# Designing a minibinder for a Clostridium head-tail connector protein

The target is a head-tail connector protein from Clostridium.

Target sequence: MDMLEKVKVMLGIEANKDALLTLLIEEAKEDALNYCNLDDYKDSLDSIVIKMVRFKYGKLGAEALSSQSYSGVSEAINVDYTPDIYKALNRFKRPARLL

Starting binder sequence: SSERREEVRRDILRIIRRIERLIQKQQDTFQDYIRALAGGDDEKIIIAALRIRSIQKKIIRQLKRLREALEA

Folding the sequences together gives this model.
């Protein structure tokens, strides 16, 4: 089962939001790789990425798309992940290389 | 050896070409953003903006990889 289908099942999303979810998944994977100093994505990160997508999707749905306001979208997009997500990512974090 | 130096140069060029492709995709996505603005479709505007940011993050990571390859 690919990540998009896992996210849709885990979040109970039946609406046609595939484009948005695909973008949130891609961004969450990139954020995880950057935080962990990894070059390549590992499937062991999947559960954390799903939590990251759930968090961002919830903020966008509750504030941005419902408000119909660009200001609300900007705020929702810029909300950082929660501390528990970073704690989970720490298990995969490698030391930063020279820059 | 000259073979090893050539392999390193090929790896660097591969990273550079990937960056160039990402920049082209970002330019293409910017056109999607402009079209969404012209159409007044807020959801498409949001999607294009998120895609632009995602591509930017990918470019930044490839630049980090390039710096590391040059300093190794």
């Amino acid at each position: 089962m690919d990540m998009l289908e896992k996210v849709k099942v885990m979040l109970g999303i039946e609406a046609n939001k595939d484009a948005l979810l695909t973008l949130l998944i891609e961004e969450a994977k990139e954020d995880a790789l950057n935080y962990c100093n990894l070059d390549d994505y590992k499937d062991s990160l999947d559960s954390i990425v799903i939590k990251m997508v759930r968090f961002k999707y919830g903020k966008l749905g509750a504030e941005a798309l419902s408000s119909q306001s660009y200001s609300g979208v900007s705020e929702a997009i810029n909300v950082d992940y929660t501390p528990d997500i970073y704690k989970a990512l720490n298990r995969f974090k490698r030391p930063a290389r020279l820059l | 050896s000259s073979e090893r130096r050539e392999e390193v140069r090929r790896d660097i060029l591969r990273i550079i070409r990937r960056i160039e492709r990402l920049i082209q995709k970002q330019q293409d996505t910017f056109q999607d953003y402009i079209r969404a603005l012209a159409g007044g479709d807020d959801e498409k505007i949001i999607i294009a903006a998120l895609r632009i940011r995602s591509i930017q993050k990918k470019i930044i990571r490839q630049l980090k990889r390039l710096r590391e390859a040059l300093e190794a």

All structures and binding outcomes described here come from computational prediction, not from measurement.

## The two ends of the binding surface

What does I46F+E68R do to the starting binder?

The pair is computed to be favorable. Both mutations lie in binder helix 2. Where I46 touches the target's V73, the larger F46 ring also reaches L60 and Y70. At the other end, binder E68 sits near the like-charged target D39, and R68 turns that repulsion into a salt bridge. Either change could account for the gain. This candidate becomes the parent, the best design so far, on which further mutations are made and judged.

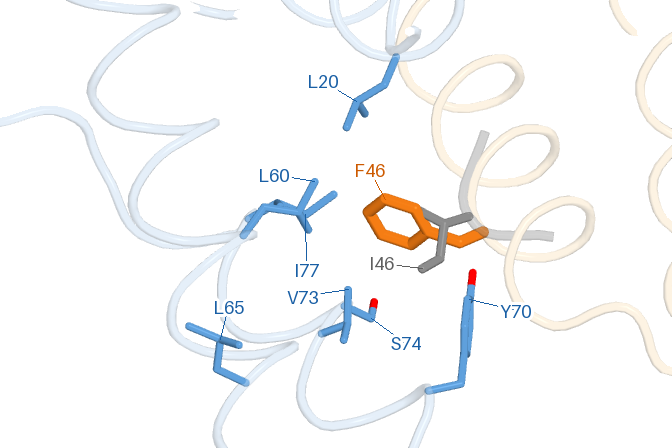
I46F beside target L60, Y70 and V73, with the old side chain gray, the new one orange and target residues blue. These views use one predicted model apiece and draw its polar contacts as dashes; some don't hold up in repeat predictions, and the text doesn't count them.

How does R65D+R68L compare with the parent?

It is predicted to be severely damaging, and the candidate has no reliable docked position. In the parent, binder R65 lies against D39 in a target loop, while R68 pairs with the same carboxylate. Removing both positive charges and adding a negative one probably makes this acidic spot inhospitable. The parent stays.

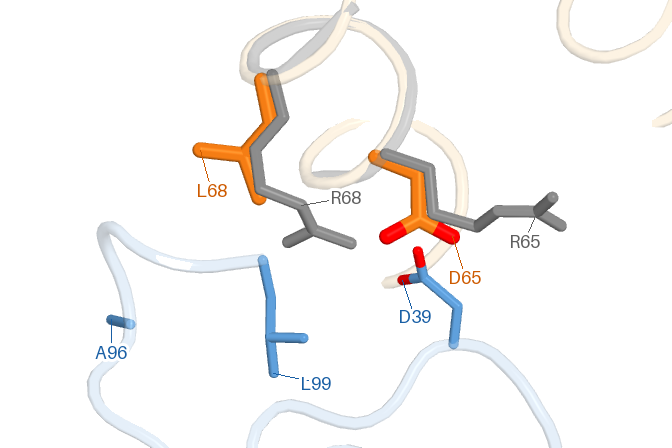
R65D+R68L laid onto the parent's pose, near target D39, A96 and L99.

What happens with K58Q+R65Y?

This candidate is computed to be strongly unfavorable and is dropped. The parent's K58 forms a salt bridge with target E26 and rests on E30, while its R65 lies on D39. Glutamine and tyrosine can make hydrogen bonds but offer no positive charge, which may be why no convincing complex emerges.

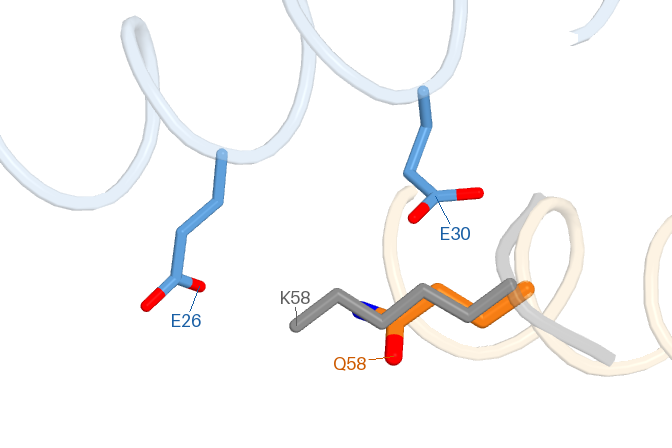
K58Q laid onto the parent's pose, beside target E26 and E30.

And if the same positions take K58I+R65L?

These mutations are predicted to be highly damaging too, and the binder's placement is again uncertain. Nonpolar side chains are poor partners for the target's E26, E30 and D39. Each candidate that has lost its pose so far lacks R65, which suggests that this arginine matters, though it never changes alone. The parent is unchanged.

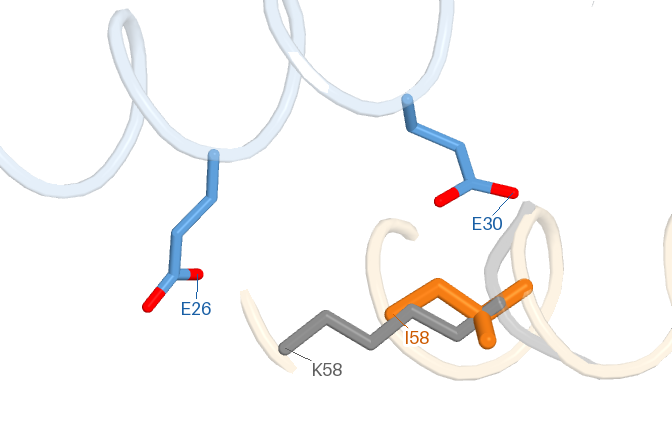
K58I beside target E26 and E30.

## Around the target's L23, E27 and I77

What is the effect of E43S+R53E?

The combination is computed to be unfavorable, yields no dependable pose and is set aside. Binder E43 only grazes target K17. R53 does much more: it forms a salt bridge with target E27, packs against I77, and hydrogen bonds to the I77 backbone and to N78. A glutamate here would face E27 with a like charge, making R53E the likelier cause.

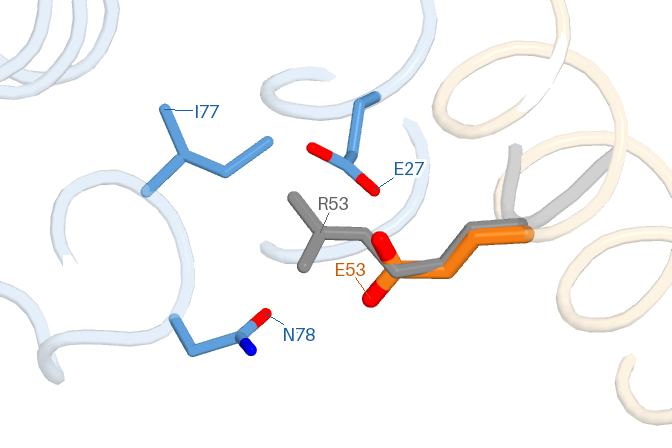
R53E laid onto the parent's pose, near target E27, I77 and N78.

How does the binder respond to R53H+S54L?

The pair is predicted to be damaging, and the binder shifts on the target. H53 lies against target Y70, S74 and I77 and hydrogen bonds to S74, but gives up the E27 salt bridge. L54 meets E27 and I77, whereas the serine hardly reaches the target. Farther along, binder R61 loses its hold on target L33 and the D39 backbone. The new packing apparently cannot offset these losses, and the parent is kept.

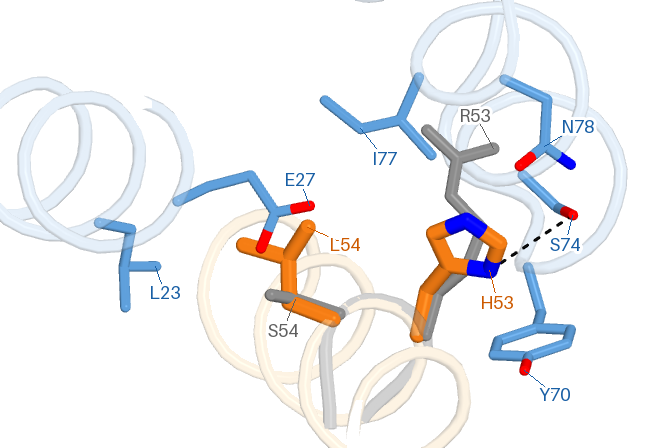
R53H+S54L with the old binder laid onto the new pose, near target E27, Y70, S74 and I77.

What comes of F46Y+I47V?

Although chemically modest, these mutations are computed to be very unfavorable, leaving no trustworthy pose. The parent's F46 sits among target L60, Y70 and V73, and its I47 covers L20 and L23. Tyrosine brings a hydroxyl into a largely nonpolar patch, and valine shortens the reach toward the leucines. Either could be responsible, and neither is retained.

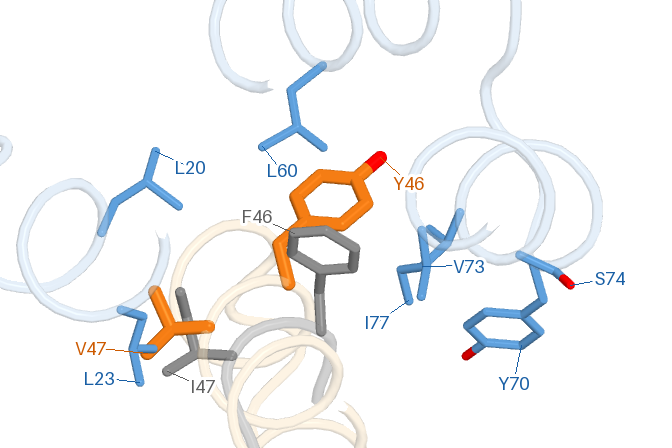
F46Y+I47V among target L20, L23, L60, Y70 and V73.

What about I47L+R51K?

This candidate is predicted to be advantageous and becomes the parent. L47 covers target L20 and L23 just as isoleucine does, and K51 takes over the arginine's contact with L23. Binder K58 even loses its salt bridge to target E26. The contacts do not explain the gain, though leucine's greater preference for helices might contribute.

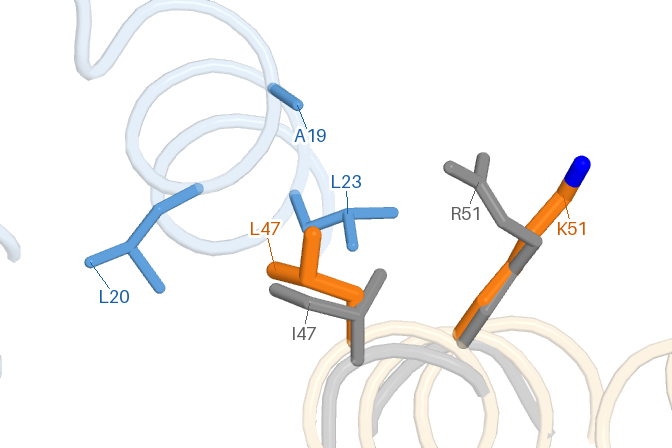
I47L+R51K beside target A19, L20 and L23.

## Charged positions along helix 2

Where does R61V+K64R leave the design?

The result is computed to be strongly unfavorable, with no well-defined docking, so the parent stands. Binder R61 forms a salt bridge with target E30, lies along L33 and N34, and hydrogen bonds to the D39 backbone. A short, nonpolar valine cannot span these roles. K64 merely brushes target N34 and its replacement keeps the charge, so suspicion falls mainly on R61V.

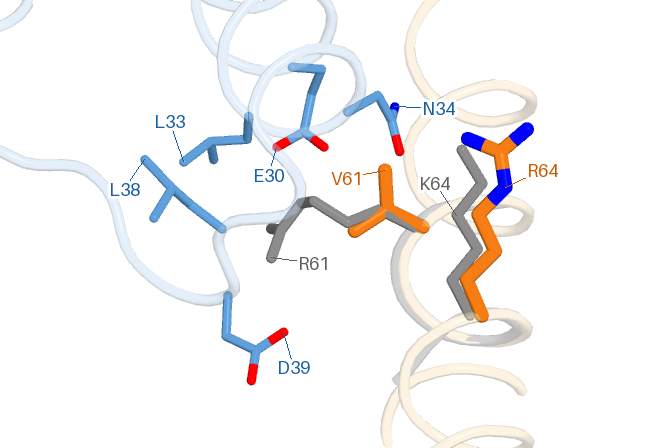
R61V+K64R laid onto the parent's pose, near target E30, L33, N34 and D39.

How does D42T+R53Y fare?

It is predicted to be damaging and is not carried forward. Binder position 42 trades a contact with target Y70 for one with S66. Y53 packs against and hydrogen bonds to target N78, but loses the arginine's links to E27 and I77. Glutamate, histidine and tyrosine at position 53 all accompany setbacks, which suggests a need for a long, positive side chain facing E27.

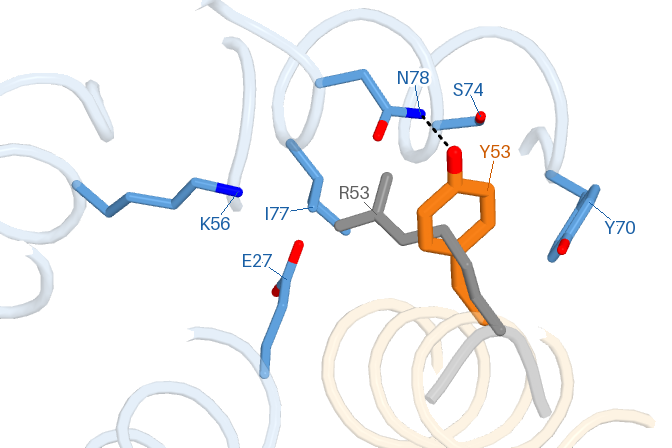
R53Y among target E27, K56, I77 and N78.

What follows from S2L+R68E?

These mutations are computed to be highly unfavorable and are discarded. Position 2, in binder helix 1, makes no lasting target contact as either residue. Returning position 68 to glutamate removes the salt bridge with target D39 and leaves only a glancing contact with R97. The reversal is the probable cause, and it hints that E68R contributed to the earlier gain.

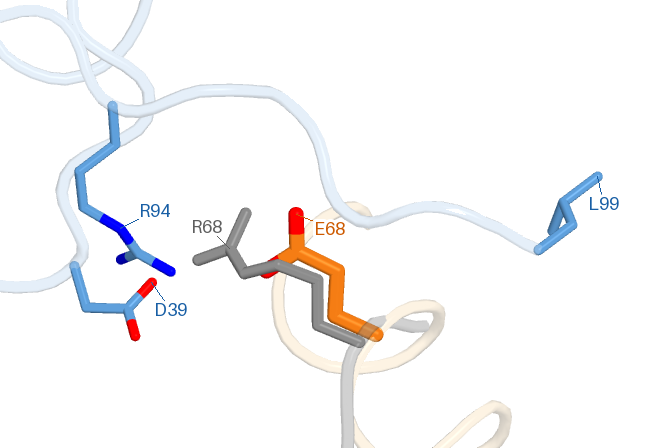
R68E near target D39, R94 and L99.

## The middle of the interface

What does D11R+S54L bring?

The candidate is predicted to be advantageous and takes over as parent. Position 11 in helix 1 has no steady target contact before or after. L54 packs against target E26 and E27, which serine scarcely reaches; even glutamates have nonpolar stems for a leucine to rest on. Binder L47 also gains target A19, L50 gains I77, and R61 settles against E30.

Closer packing is a plausible explanation, although D11R could help through overall charge. The earlier setback involving S54L now seems more likely to stem from R53H.

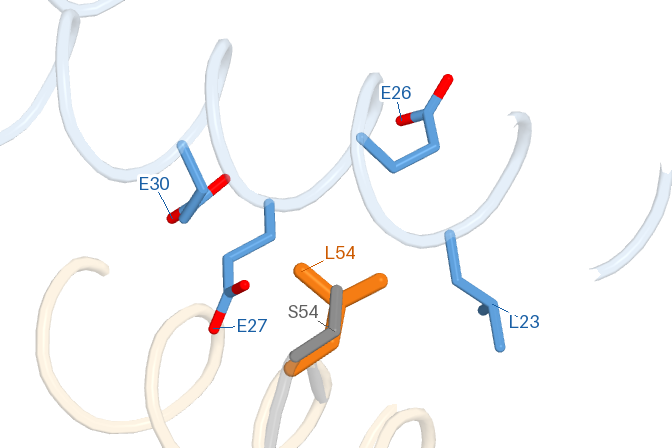
S54L beside target L23, E26, E27 and E30.

What changes with I16T+L50F?

This pair is computed to be favorable, giving a new parent. Position 16 in helix 1 stays clear of the target. F50 keeps the leucine's contacts with target L23 and I77 and extends to L24 and E27. The broad ring probably fills this space better, even though binder F46 loses contact with target L60 and R53 no longer packs against I77.

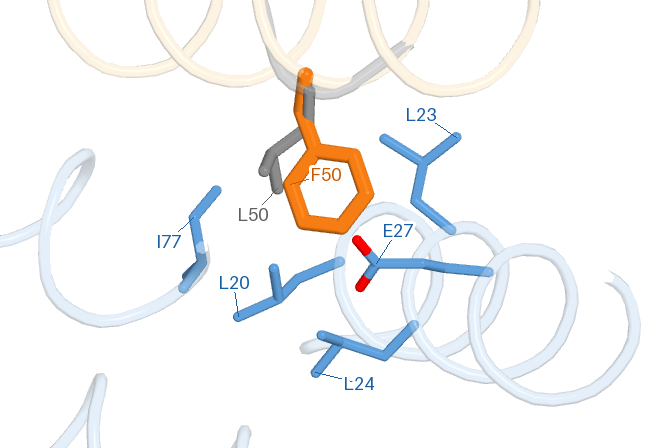
L50F among target L23, L24, E27 and I77.

How does K57Q+K58M turn out?

It is predicted to be severely damaging, and no credible binding pose remains. The parent's K57 forms salt bridges with target E27 and D31, despite the nearby positive K56, while its K58 now pairs with E30. Neutralizing both lysines presumably leaves this acidic stretch short of partners. The parent is retained.

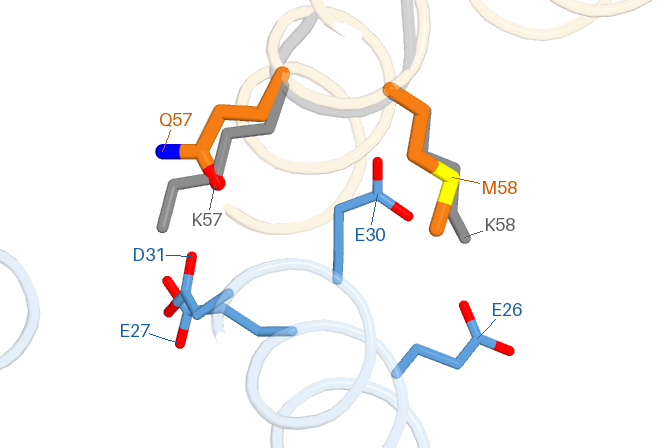
K57Q+K58M laid onto the parent's pose, facing target E26, E27, E30 and D31.

What if the pair is A49N+K58M?

This combination is predicted to be tolerated, about level with the parent, which stays in place. Binder position 49 makes no steady target contact. M58 still rests on target E30 without the salt bridge, and binder K64 loses a hydrogen bond to N34. The charge at position 58 therefore looks dispensable. That points to K57Q, or the loss of both lysines together, in the previous candidate, and fits the suspected role of R65 in the earlier ones.

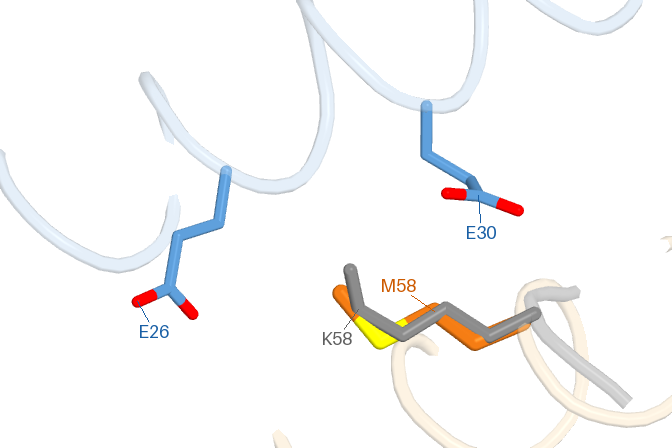
K58M beside target E26 and E30.

## The nonpolar patch and its surroundings

What is the outcome of F46Y+R61L?

The candidate is computed to be strongly unfavorable and is left behind. In this parent, F46 touches target L20, Y70, V73 and I77, but Y46 keeps only V73. L61 still lies against target E30 and N34, yet loses L33, the E30 salt bridge and the hydrogen bonds to the L38 and D39 backbone. Both sites lose contacts, and each has figured in an earlier setback, so their shares cannot be separated.

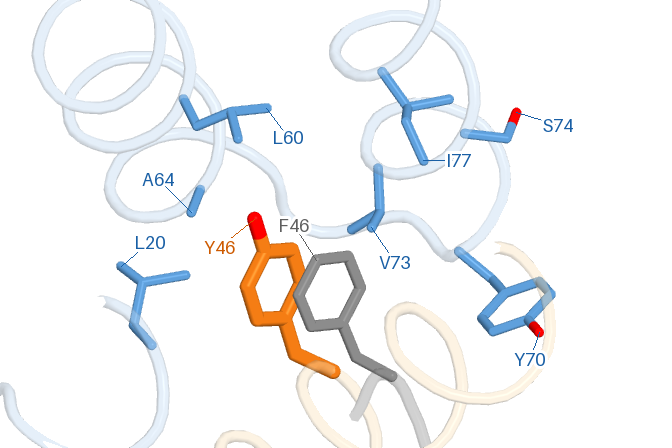
F46Y near target L20, Y70, V73 and I77.

How does Q27K+A49N compare?

With no appreciable change, it is predicted to be tolerated, and the parent remains. Neither binder position 27 in helix 1 nor position 49 in helix 2 touches the target consistently, before or after mutation. That probably explains why the swaps matter so little.

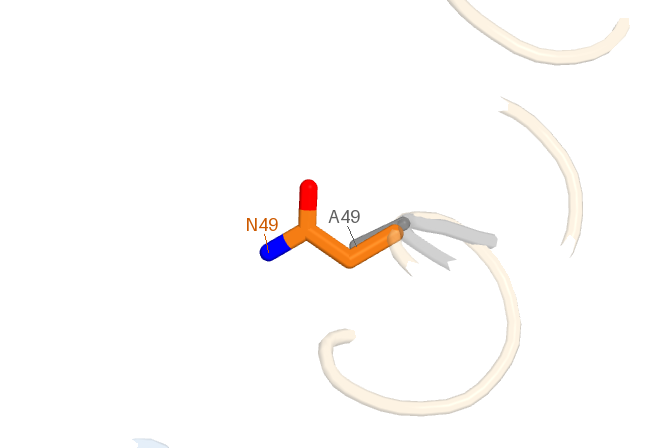
A49N, with no target residue close enough to be drawn.

What does R11G+F50H do?

These mutations are predicted to be very damaging and are not adopted. H50 keeps target L23 and I77 and hydrogen bonds to E27, but loses the packing against L24 and E27. A smaller, polar ring seems a poor fit for this mostly nonpolar site. Glycine also removes R11's faint contact with target D39 and may destabilize helix 1, so both mutations could contribute.

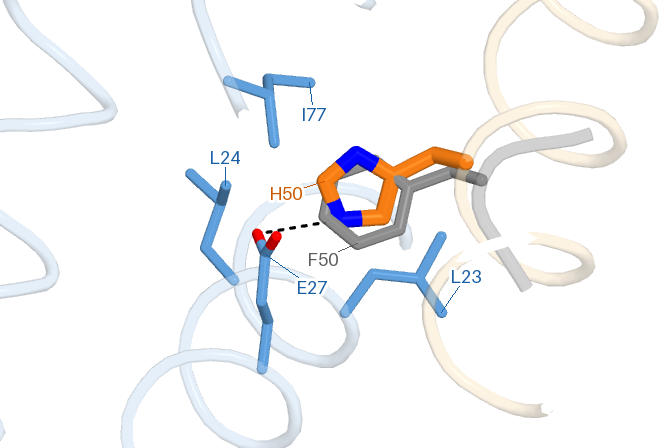
F50H among target L23, L24, E27 and I77.

## What this target wants from a binder

The best design overall is the parent established by I16T+L50F. It carries D11R+I16T+I46F+I47L+L50F+R51K+S54L+E68R, is computed to be far more favorable than the start, and has a confidently predicted interface.

Final binder sequence: SSERREEVRRRILRITRRIERLIQKQQDTFQDYIRALAGGDDEKIFLAAFKIRLIQKKIIRQLKRLRRALEA

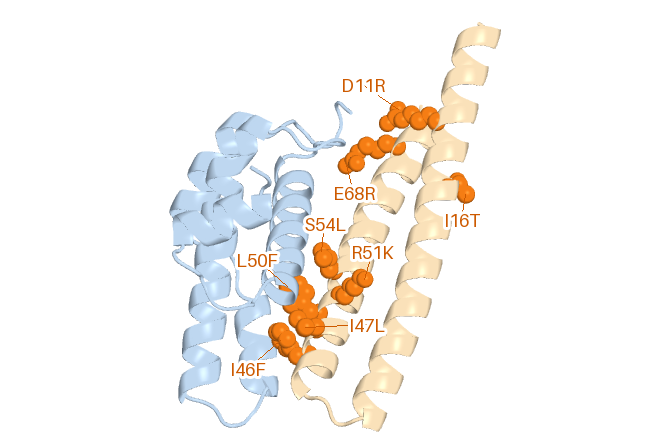
The final complex, with the target pale blue, the binder pale orange and side chains that differ from the start as orange spheres.

The predictions favor a binder whose helix 2 has a nonpolar stretch followed by a positive one. Phenylalanine at position 46 covers target L20, Y70, V73 and I77, and another at 50 covers L23, L24, E27 and I77. Leucine at 47 meets target A19, L20 and L23, with the binder's K51 alongside, and leucine at 54 rests on E26 and E27.

Long, positive side chains suit the acidic surface. Binder R53 pairs with target E27, K57 with E27 and D31, R61 with E30 and the L38 and D39 backbone, and R65 with D39. Arginine also appears preferable at 68, although its salt bridge to D39 is not a steady feature of the final model. Positions 27, 49 and 58 seem more forgiving.

The predictions argue against more polar rings at 46 and 50, acidic residues facing target E27 or D39, and loss of the positive charge at 53, 57, 61 or 65. Because all mutations were made in pairs, these preferences are inferred from patterns across candidates.